The surface covered by the binder was a largely hydrophobic stretch of helices, edged by strands and loops, on a YfiR family protein from an unclassified Colwellia (possibly a single domain of it). The structures and binding effects described here were predicted by computation, and none was measured experimentally.

Target: MHWAFLISLFSLLVCNTVNAENSLSKENKLKASYLYNFTKFIKWPNLGDDEPSPSIRICVDNSSDFFKFLEQLVAGRRVGELQQKLEILPAETASGCELLFVSEGGKKITRKLDNTVIVADSASINFPGIAVVFYIEKSKLRFEIDLKKINSLNVVVSSELLKLASIK

Starting design, an 87-residue minibinder: SIITEAKEFLAYVIEAYMSGEDFDEEELDELIEELGKEDSKTAKELLKLLKAVKKAAEKKEGKTKGKALTLKTFFDIANALLYLDDD

The two are predicted to dock like this:
């Protein structure tokens, strides 16, 4: 019963365990989980023009703790009908990104981004081309989608994801 | 406490969702029963989530229960684990 539940290592993945040597806040762990789920509900139709089943690239300009946690979170997972693998890449050196997460503590990215859905850590982030913004409302992590920005990209966002967003 | 146990189970459900794995329906049923005896706002919110998990699991017979959860249920659980009080 509850004793069997308490000995499960998997029940601690959201509870900020020390096993991963990761000091990331619960809020940031949840944002990483949202980024993973965004890859399940957004499609990049031009991805893989030159290879079968290309990886979906999540680029992070955040601390190494966020990078490490997101790598562990997505390790061995596949998304979509093509069962695409996920790659976590440093934003400053990645050749391309399907998702880019930008935070206040991240390094500036000066290169041109092609067909990237840019997700901002908060509304205070000043970065060109932000399509999705995390925010807190009534003690819940929420996100806002800039529909004009999304429509300017070659991406398909599922209605299930859109229904859960605040639309700008 | 039963609130803590419910939160730990829901964290396990999140992992099962992300992994496409099963979770223990007997533990789910026990938590629903025990949490239903509590009268706190937190207990009522967690009970709603546990019932949503159970409803999703029933609709997807023959599939892994983690894959049966909706995105809405995932986000609802995730927010509860971050922002609901322990009492």
């Amino acid at each position: 019963m509850h004793w069997a539940f308490l000995i499960s290592l998997f029940s601690l993945l959201v509870c900020n365990t020390v096993n991963a040597e990761n000091s990331l806040s619960k809020e940031n762990k949840l944002k990483a989980s949202y980024l993973y789920n965004f890859t399940k509900f957004i499609k990049w139709p031009n991805l893989g023009d030159d290879e079968p089943s290309p990886s979906i690239r999540i680029c992070v300009d955040n601390s190494s703790d966020f990078f490490k946690f997101l790598e562990q979170l997505v390790a061995g997972r596949r998304v979509g009908e093509l069962q695409q693998k996920l790659e976590i890449l440093p934003a400053e050196t990645a050749s391309g990104c399907e998702l880019l997460f930008v935070s206040e503590g991240g390094k500036k990215i000066t290169r041109k981004l092609d067909n990237t859905v840019i997700v901002a850590d908060s509304a205070s982030i000043n970065f060109p081309g932000i399509a999705v913004v995390f925010y807190i409302e009534k003690s819940k992590l929420r996100f806002e989608i800039d529909l004009k920005k999304i429509n300017s990209l070659n991406v398909v966002v599922s209605s299930e994801l859109l229904k859960l967003a605040s639309i700008k | 406490s039963i609130i803590t146990e419910a939160k730990e189970f829901l964290a396990y459900v999140i992992e099962a969702y992300m992994s496409g794995e099963d979770f223990d329906e007997e533990e789910l049923d026990e938590l629903i029963e025990e949490l239903g005896k509590e009268d706190s706002k937190t207990a009522k919110e967690l009970l709603k989530l546990l019932k949503a998990v159970k409803k999703a699991a029933e609709k997807k017979e023959g599939k892994t229960k983690g894959k049966a959860l909706t995105l809405k249920t995932f986000f609802d659980i995730a927010n509860a684990l971050l922002y609901l009080d322990d009492d």

The binder met this surface with helices 1 and 4. Each step mutated the best design so far, called the reference.

## Step 1: Glu15His and Met18Tyr

In binder helix 1, Glu15 formed a salt bridge with target Arg77, while Met18 lay against Tyr36 and Leu73 and made a backbone hydrogen bond to Arg77. Together, Glu15His and Met18Tyr appeared to impair predicted binding. His15 touched target Phe5 instead, and Tyr18 kept the methionine's neighbours without the hydrogen bond. The pose shifted, and binder Ser19 also lost its hydrogen bond to Arg77. Weaker anchoring at this arginine was a plausible cause.

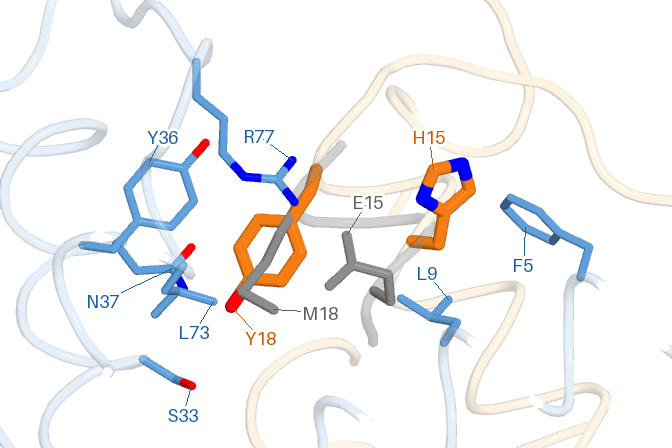
Met18Tyr and Glu15His near target Phe5, Tyr36, Leu73 and Arg77, with old side chains gray, new ones orange and target residues blue. The close-ups each come from a single predicted structure, whose polar contacts are dashed; the text counts only contacts that most of the models share.

## Step 2: Glu8Val and Phe75Asn

Glu8 in helix 1 had no steady contact, whereas Phe75 in helix 4 sat among target Tyr34, Phe143 and Leu164. Grafting Glu8Val and Phe75Asn onto the reference loosened its modelled grip. Val8 reached target Val14. Asn75 hydrogen-bonded to Tyr34 and kept Leu164 but lost Phe143, while binder Asn79 lost its own bond to Tyr34. A small amide probably suited this hydrophobic site poorly.

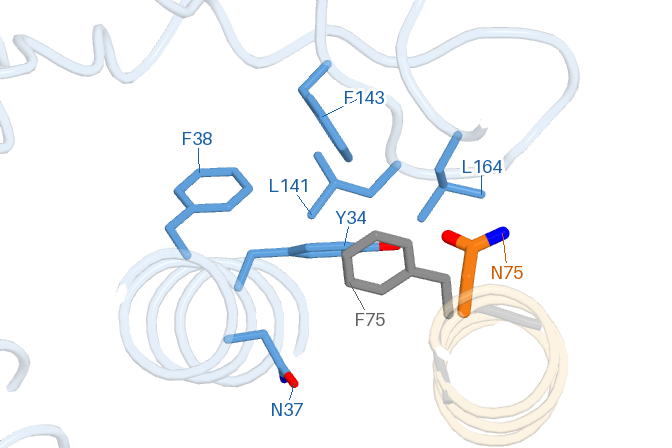
Phe75Asn beside target Tyr34, Phe143 and Leu164.

## Step 3: Ile14Met

Ile14 in helix 1 had no lasting contact with the target. With Ile14Met on the binder, predicted binding went up against the reference. Met14 reached target Phe10 and Leu13, probably because its longer, unbranched chain could span the gap. This design became the reference.

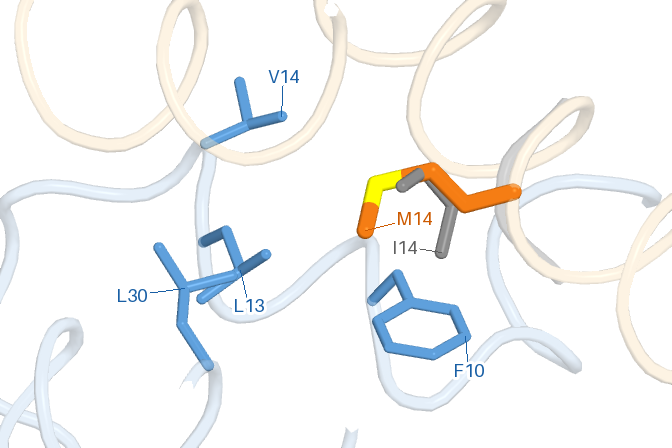
Ile14Met with target Phe10, Leu13, Val14 and Leu30.

## Step 4: Phe75Met and Leu82Val

In helix 4, Phe75 touched target Tyr34, Phe143 and Leu164, and Leu82 touched Lys26, Glu27 and Leu30. The binder was modified through Phe75Met and Leu82Val, and its computed affinity rose. Met75 retained Tyr34 and Phe143, while Val82 traded Glu27 for Leu13. Binder Tyr12 and Leu81 gained target Leu6 and Val14, respectively. The smaller hydrophobic side chains may have let the surfaces settle together, though neither could be credited alone. Both were carried forward.

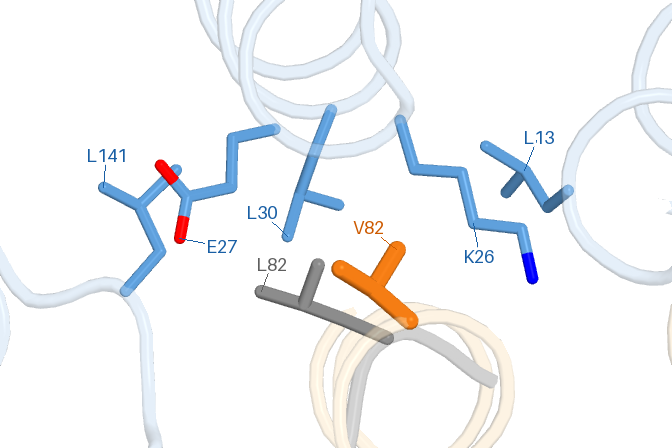
Leu82Val among target Leu13, Lys26, Glu27 and Leu30.

## Step 5: Tyr12Glu and Met14Val

In helix 1, Tyr12 rested on target Leu6, and Met14 on Phe10 and Leu13. Where Tyr12Glu and Met14Val were made, predicted affinity was roughly preserved. Neither new residue held a steady contact, but binder Tyr17 hydrogen-bonded to target Asn37, and Leu71 gained packing with Glu160 and Leu161. These gains may have offset the losses, making Met14 helpful but replaceable. The reference stayed.

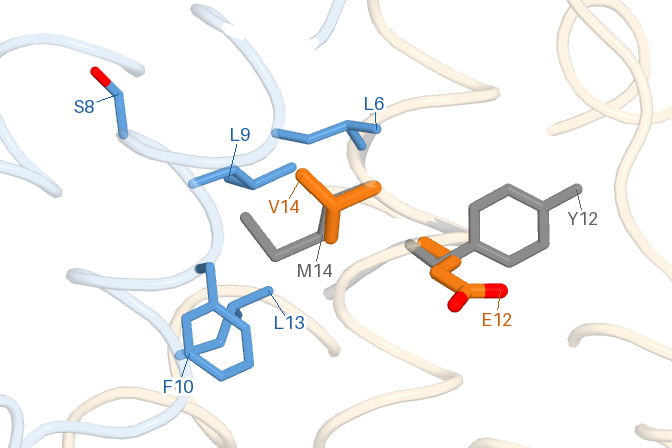
Met14Val and Tyr12Glu near target Leu6, Phe10 and Leu13.

## Step 6: Glu15Gln and Leu71Asp

Glu15 touched target Ser8 and paired with Arg77. Leu71 in helix 4 nestled against Asn37, Phe41 and Leu164, with a backbone hydrogen bond to Glu160. Glu15Gln with Leu71Asp appeared to impair predicted binding severely. The model could not place the binder reliably, so new contacts were unknown. Neutralizing the salt bridge could have contributed, as could putting a negative charge into a hydrophobic site beside Glu160.

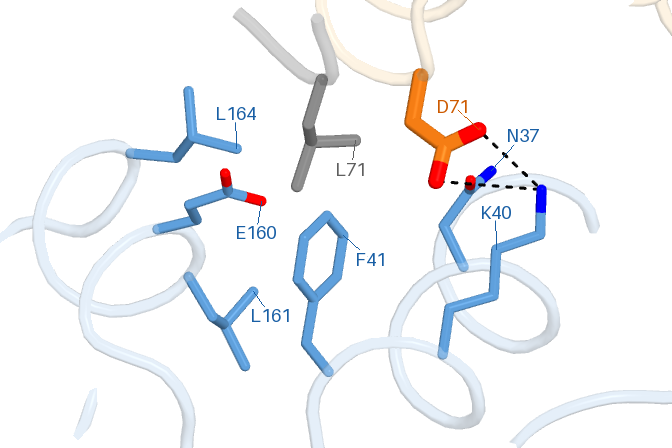
Leu71Asp with target Asn37, Phe41, Glu160 and Leu164.

## Step 7: Tyr12Phe and Val82Met

Tyr12 contacted target Leu6, and Val82 contacted Leu13, Lys26 and Leu30. Grafting Tyr12Phe and Val82Met onto the reference weakened its predicted hold. Phe12 only grazed Leu6, and Met82 exchanged Leu13 for Glu27, reproducing the original leucine's contacts. A longer side chain may have fitted less well here, although its effect was not isolated.

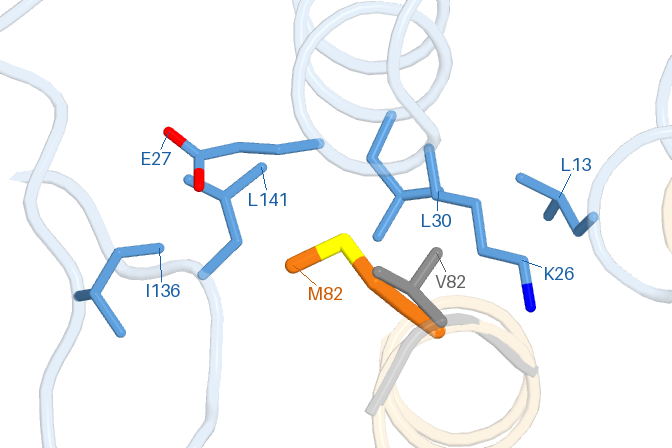
Val82Met beside target Leu13, Lys26, Glu27 and Leu30.

## Step 8: Phe9Tyr and Leu81Asn

Phe9 in helix 1 had no steady partner, while Leu81 in helix 4 lay against target Leu13 and Val14. With Phe9Tyr and Leu81Asn on the binder, computed binding was about flat. Tyr9 picked up target Trp3, Asn81 kept only Val14, and binder Tyr17 gained a hydrogen bond to Asn37. Gains and losses may have balanced, and neither mutation was kept.

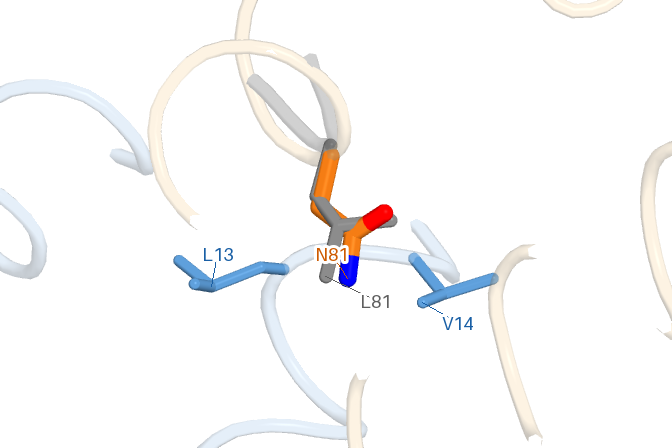
Leu81Asn next to target Leu13 and Val14.

## Step 9: Tyr83Phe

Tyr83 in helix 4 hydrogen-bonded to target Glu27 and leaned on Ser139 and Lys140. When the binder was modified through Tyr83Phe, its predicted affinity held steady. Phe83 kept the packing without the hydrogen bond, suggesting that the hydroxyl added little. The reference retained tyrosine.

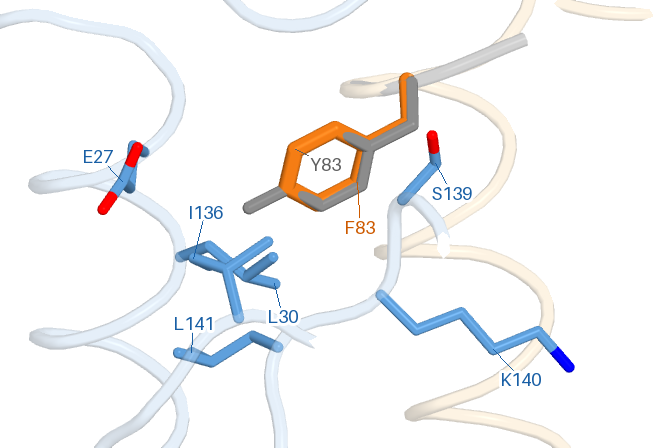
Tyr83Phe with target Glu27, Ser139 and Lys140.

## Step 10: Glu15Leu and Met18Ala

Glu15 engaged target Ser8 and Arg77, and Met18 sat among Phe10, Tyr36, Leu73 and Arg77. Where Glu15Leu and Met18Ala were made, modelled affinity dropped sharply. Leu15 touched target Leu6 instead, Ala18 merely brushed Arg77, and binder Ser19 lost its hydrogen bond to that arginine. The pair removed both a salt bridge and a well-surrounded hydrophobic side chain, and either loss could have dominated.

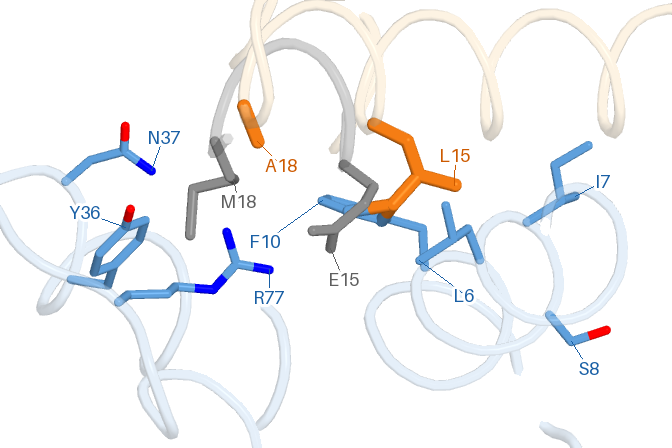
Met18Ala and Glu15Leu near target Leu6, Phe10, Tyr36 and Arg77.

## Step 11: Glu5Lys

Glu5 in helix 1 only skimmed target Trp3. Glu5Lys appeared to have essentially no effect on predicted binding. Lys5 found no steady partner, so this peripheral position seemed indifferent to charge reversal. The reference was unchanged.

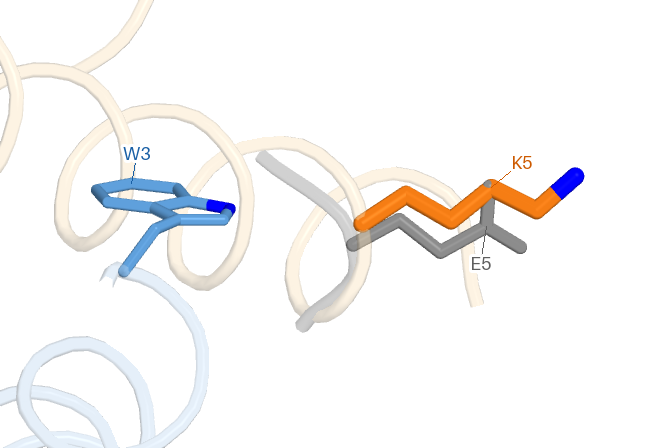
Glu5Lys beside target Trp3.

## Step 12: Tyr17Leu and Glu27Asn

Tyr17 in helix 1 lightly touched target Asn37, Lys40 and Phe41, while binder Glu27 in helix 2 had no stable contact. Grafting Tyr17Leu and Glu27Asn onto the reference greatly loosened its computed grip. Leu17 just brushed Lys40, and Asn27 remained unengaged. Binder Glu8, Met14 and Phe74 lost target Trp3, Leu13 and Ser33, respectively, although Leu71 gained packing. These modest changes did not explain so large a drop.

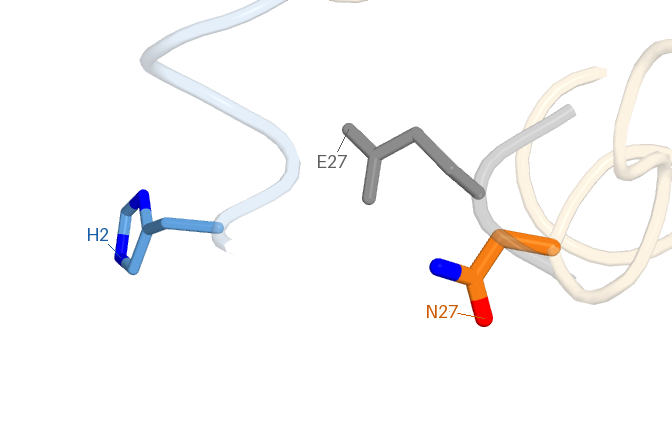
Glu27Asn near target His2.

## Step 13: Glu61Gly and Ala78Gly

Glu61, in a binder loop, had no steady contact, and Ala78 in helix 4 grazed target Leu30. With Glu61Gly and Ala78Gly on the binder, predicted binding went up. Gly61 stayed unengaged, Gly78 still only grazed Leu30, and binder Ser19 lost its hydrogen bond to Arg77. The contacts offered no explanation for the gain, particularly as glycine usually destabilizes helices. Both mutations entered the reference.

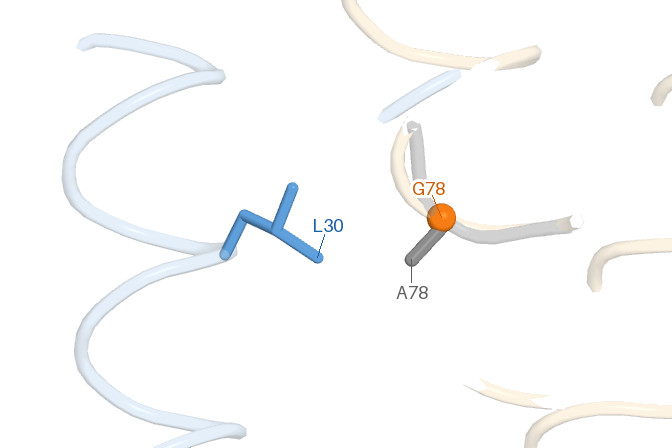
Ala78Gly opposite target Leu30.

## Step 14: Met18Gly and Val82Leu

Met18 contacted target Phe10, Tyr36, Leu73 and Arg77, while Val82 met Leu13, Lys26 and Leu30. The binder was modified through Met18Gly and Val82Leu, and its predicted affinity fell steeply. Gly18 kept only a faint contact with Arg77, Leu82 swapped Leu13 for Glu27, and the pose shifted. As in step 10, emptying the space at position 18 was a likely cause, though the longer residue at 82 may have contributed.

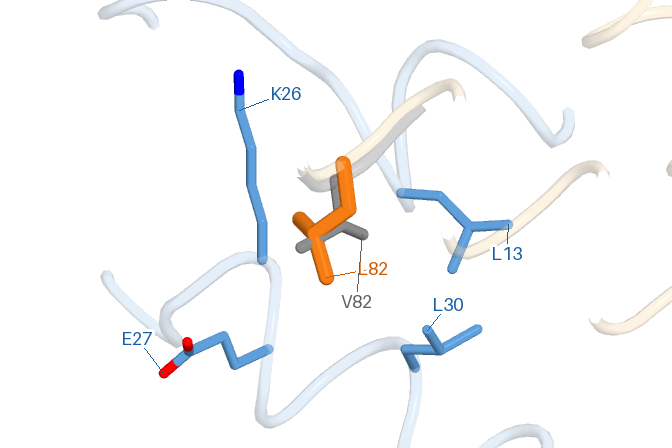
Val82Leu among target Leu13, Lys26, Glu27 and Leu30.

## Step 15: Glu5Met and Gly78Trp

Glu5 touched target Met1, and Gly78 lay just within reach of Leu30. Where Glu5Met and Gly78Trp were made, computed affinity dropped substantially. Met5 had no steady contact, while Trp78 pressed against Leu30 and Ser33. The pose shifted, and binder helix 1 lost contacts with target Phe10 and Val14. Since position 5 had tolerated lysine, the bulky tryptophan was the likelier cause, perhaps by wedging the surfaces apart.

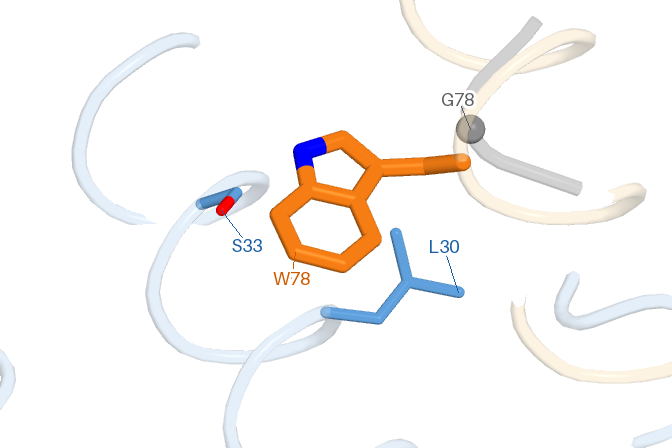
Gly78Trp against target Leu30 and Ser33.

## What the target wanted from a binder

The best design came from step 13 and carried Ile14Met, Glu61Gly, Phe75Met, Ala78Gly and Leu82Val. It had a confidently modelled interface and was predicted to bind far better than the start.

Final design: SIITEAKEFLAYVMEAYMSGEDFDEEELDELIEELGKEDSKTAKELLKLLKAVKKAAEKKGGKTKGKALTLKTFMDIGNALVYLDDD

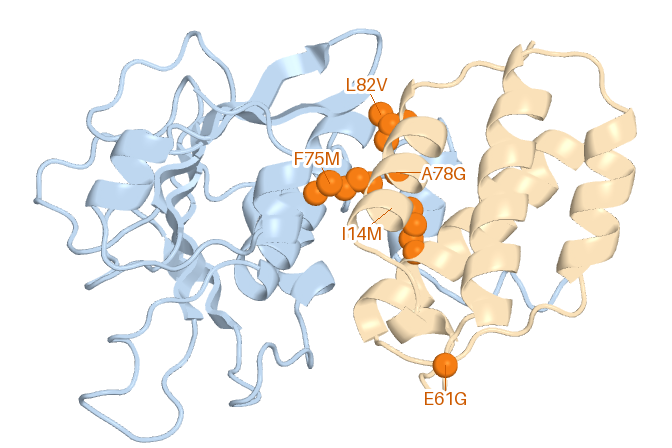
The final complex, with the target pale blue, the binder pale orange and side chains that differ from the start as orange spheres.

On binder helix 1, the predictions favored a flexible hydrophobic Met18 among target Phe10, Tyr36, Leu73 and Arg77, with an acidic Glu15 pairing with Arg77. Met14 helped, apparently by reaching Phe10 and Leu13, but was not indispensable.

On helix 4, they favored hydrophobic Leu71 against target Phe41 and Leu164, nonpolar Met75 against Tyr34 and Phe143, a tiny residue at 78 opposite Leu30, and compact Val82 beside Leu13. Binder Asn79 supplied hydrogen bonds to Tyr34 and the Leu141 backbone, but was never varied. Position 83 accepted tyrosine or phenylalanine, and position 5 accepted either charge.

The predictions disfavored designs that removed the charge at 15, replaced Met18 with a tiny or aromatic residue, put Asp at 71 or Asn at 75, added bulk at 78 or 82, or combined Tyr17Leu with Glu27Asn. Each of these warnings came from paired mutations, so the blame assigned to any single position remained an inference.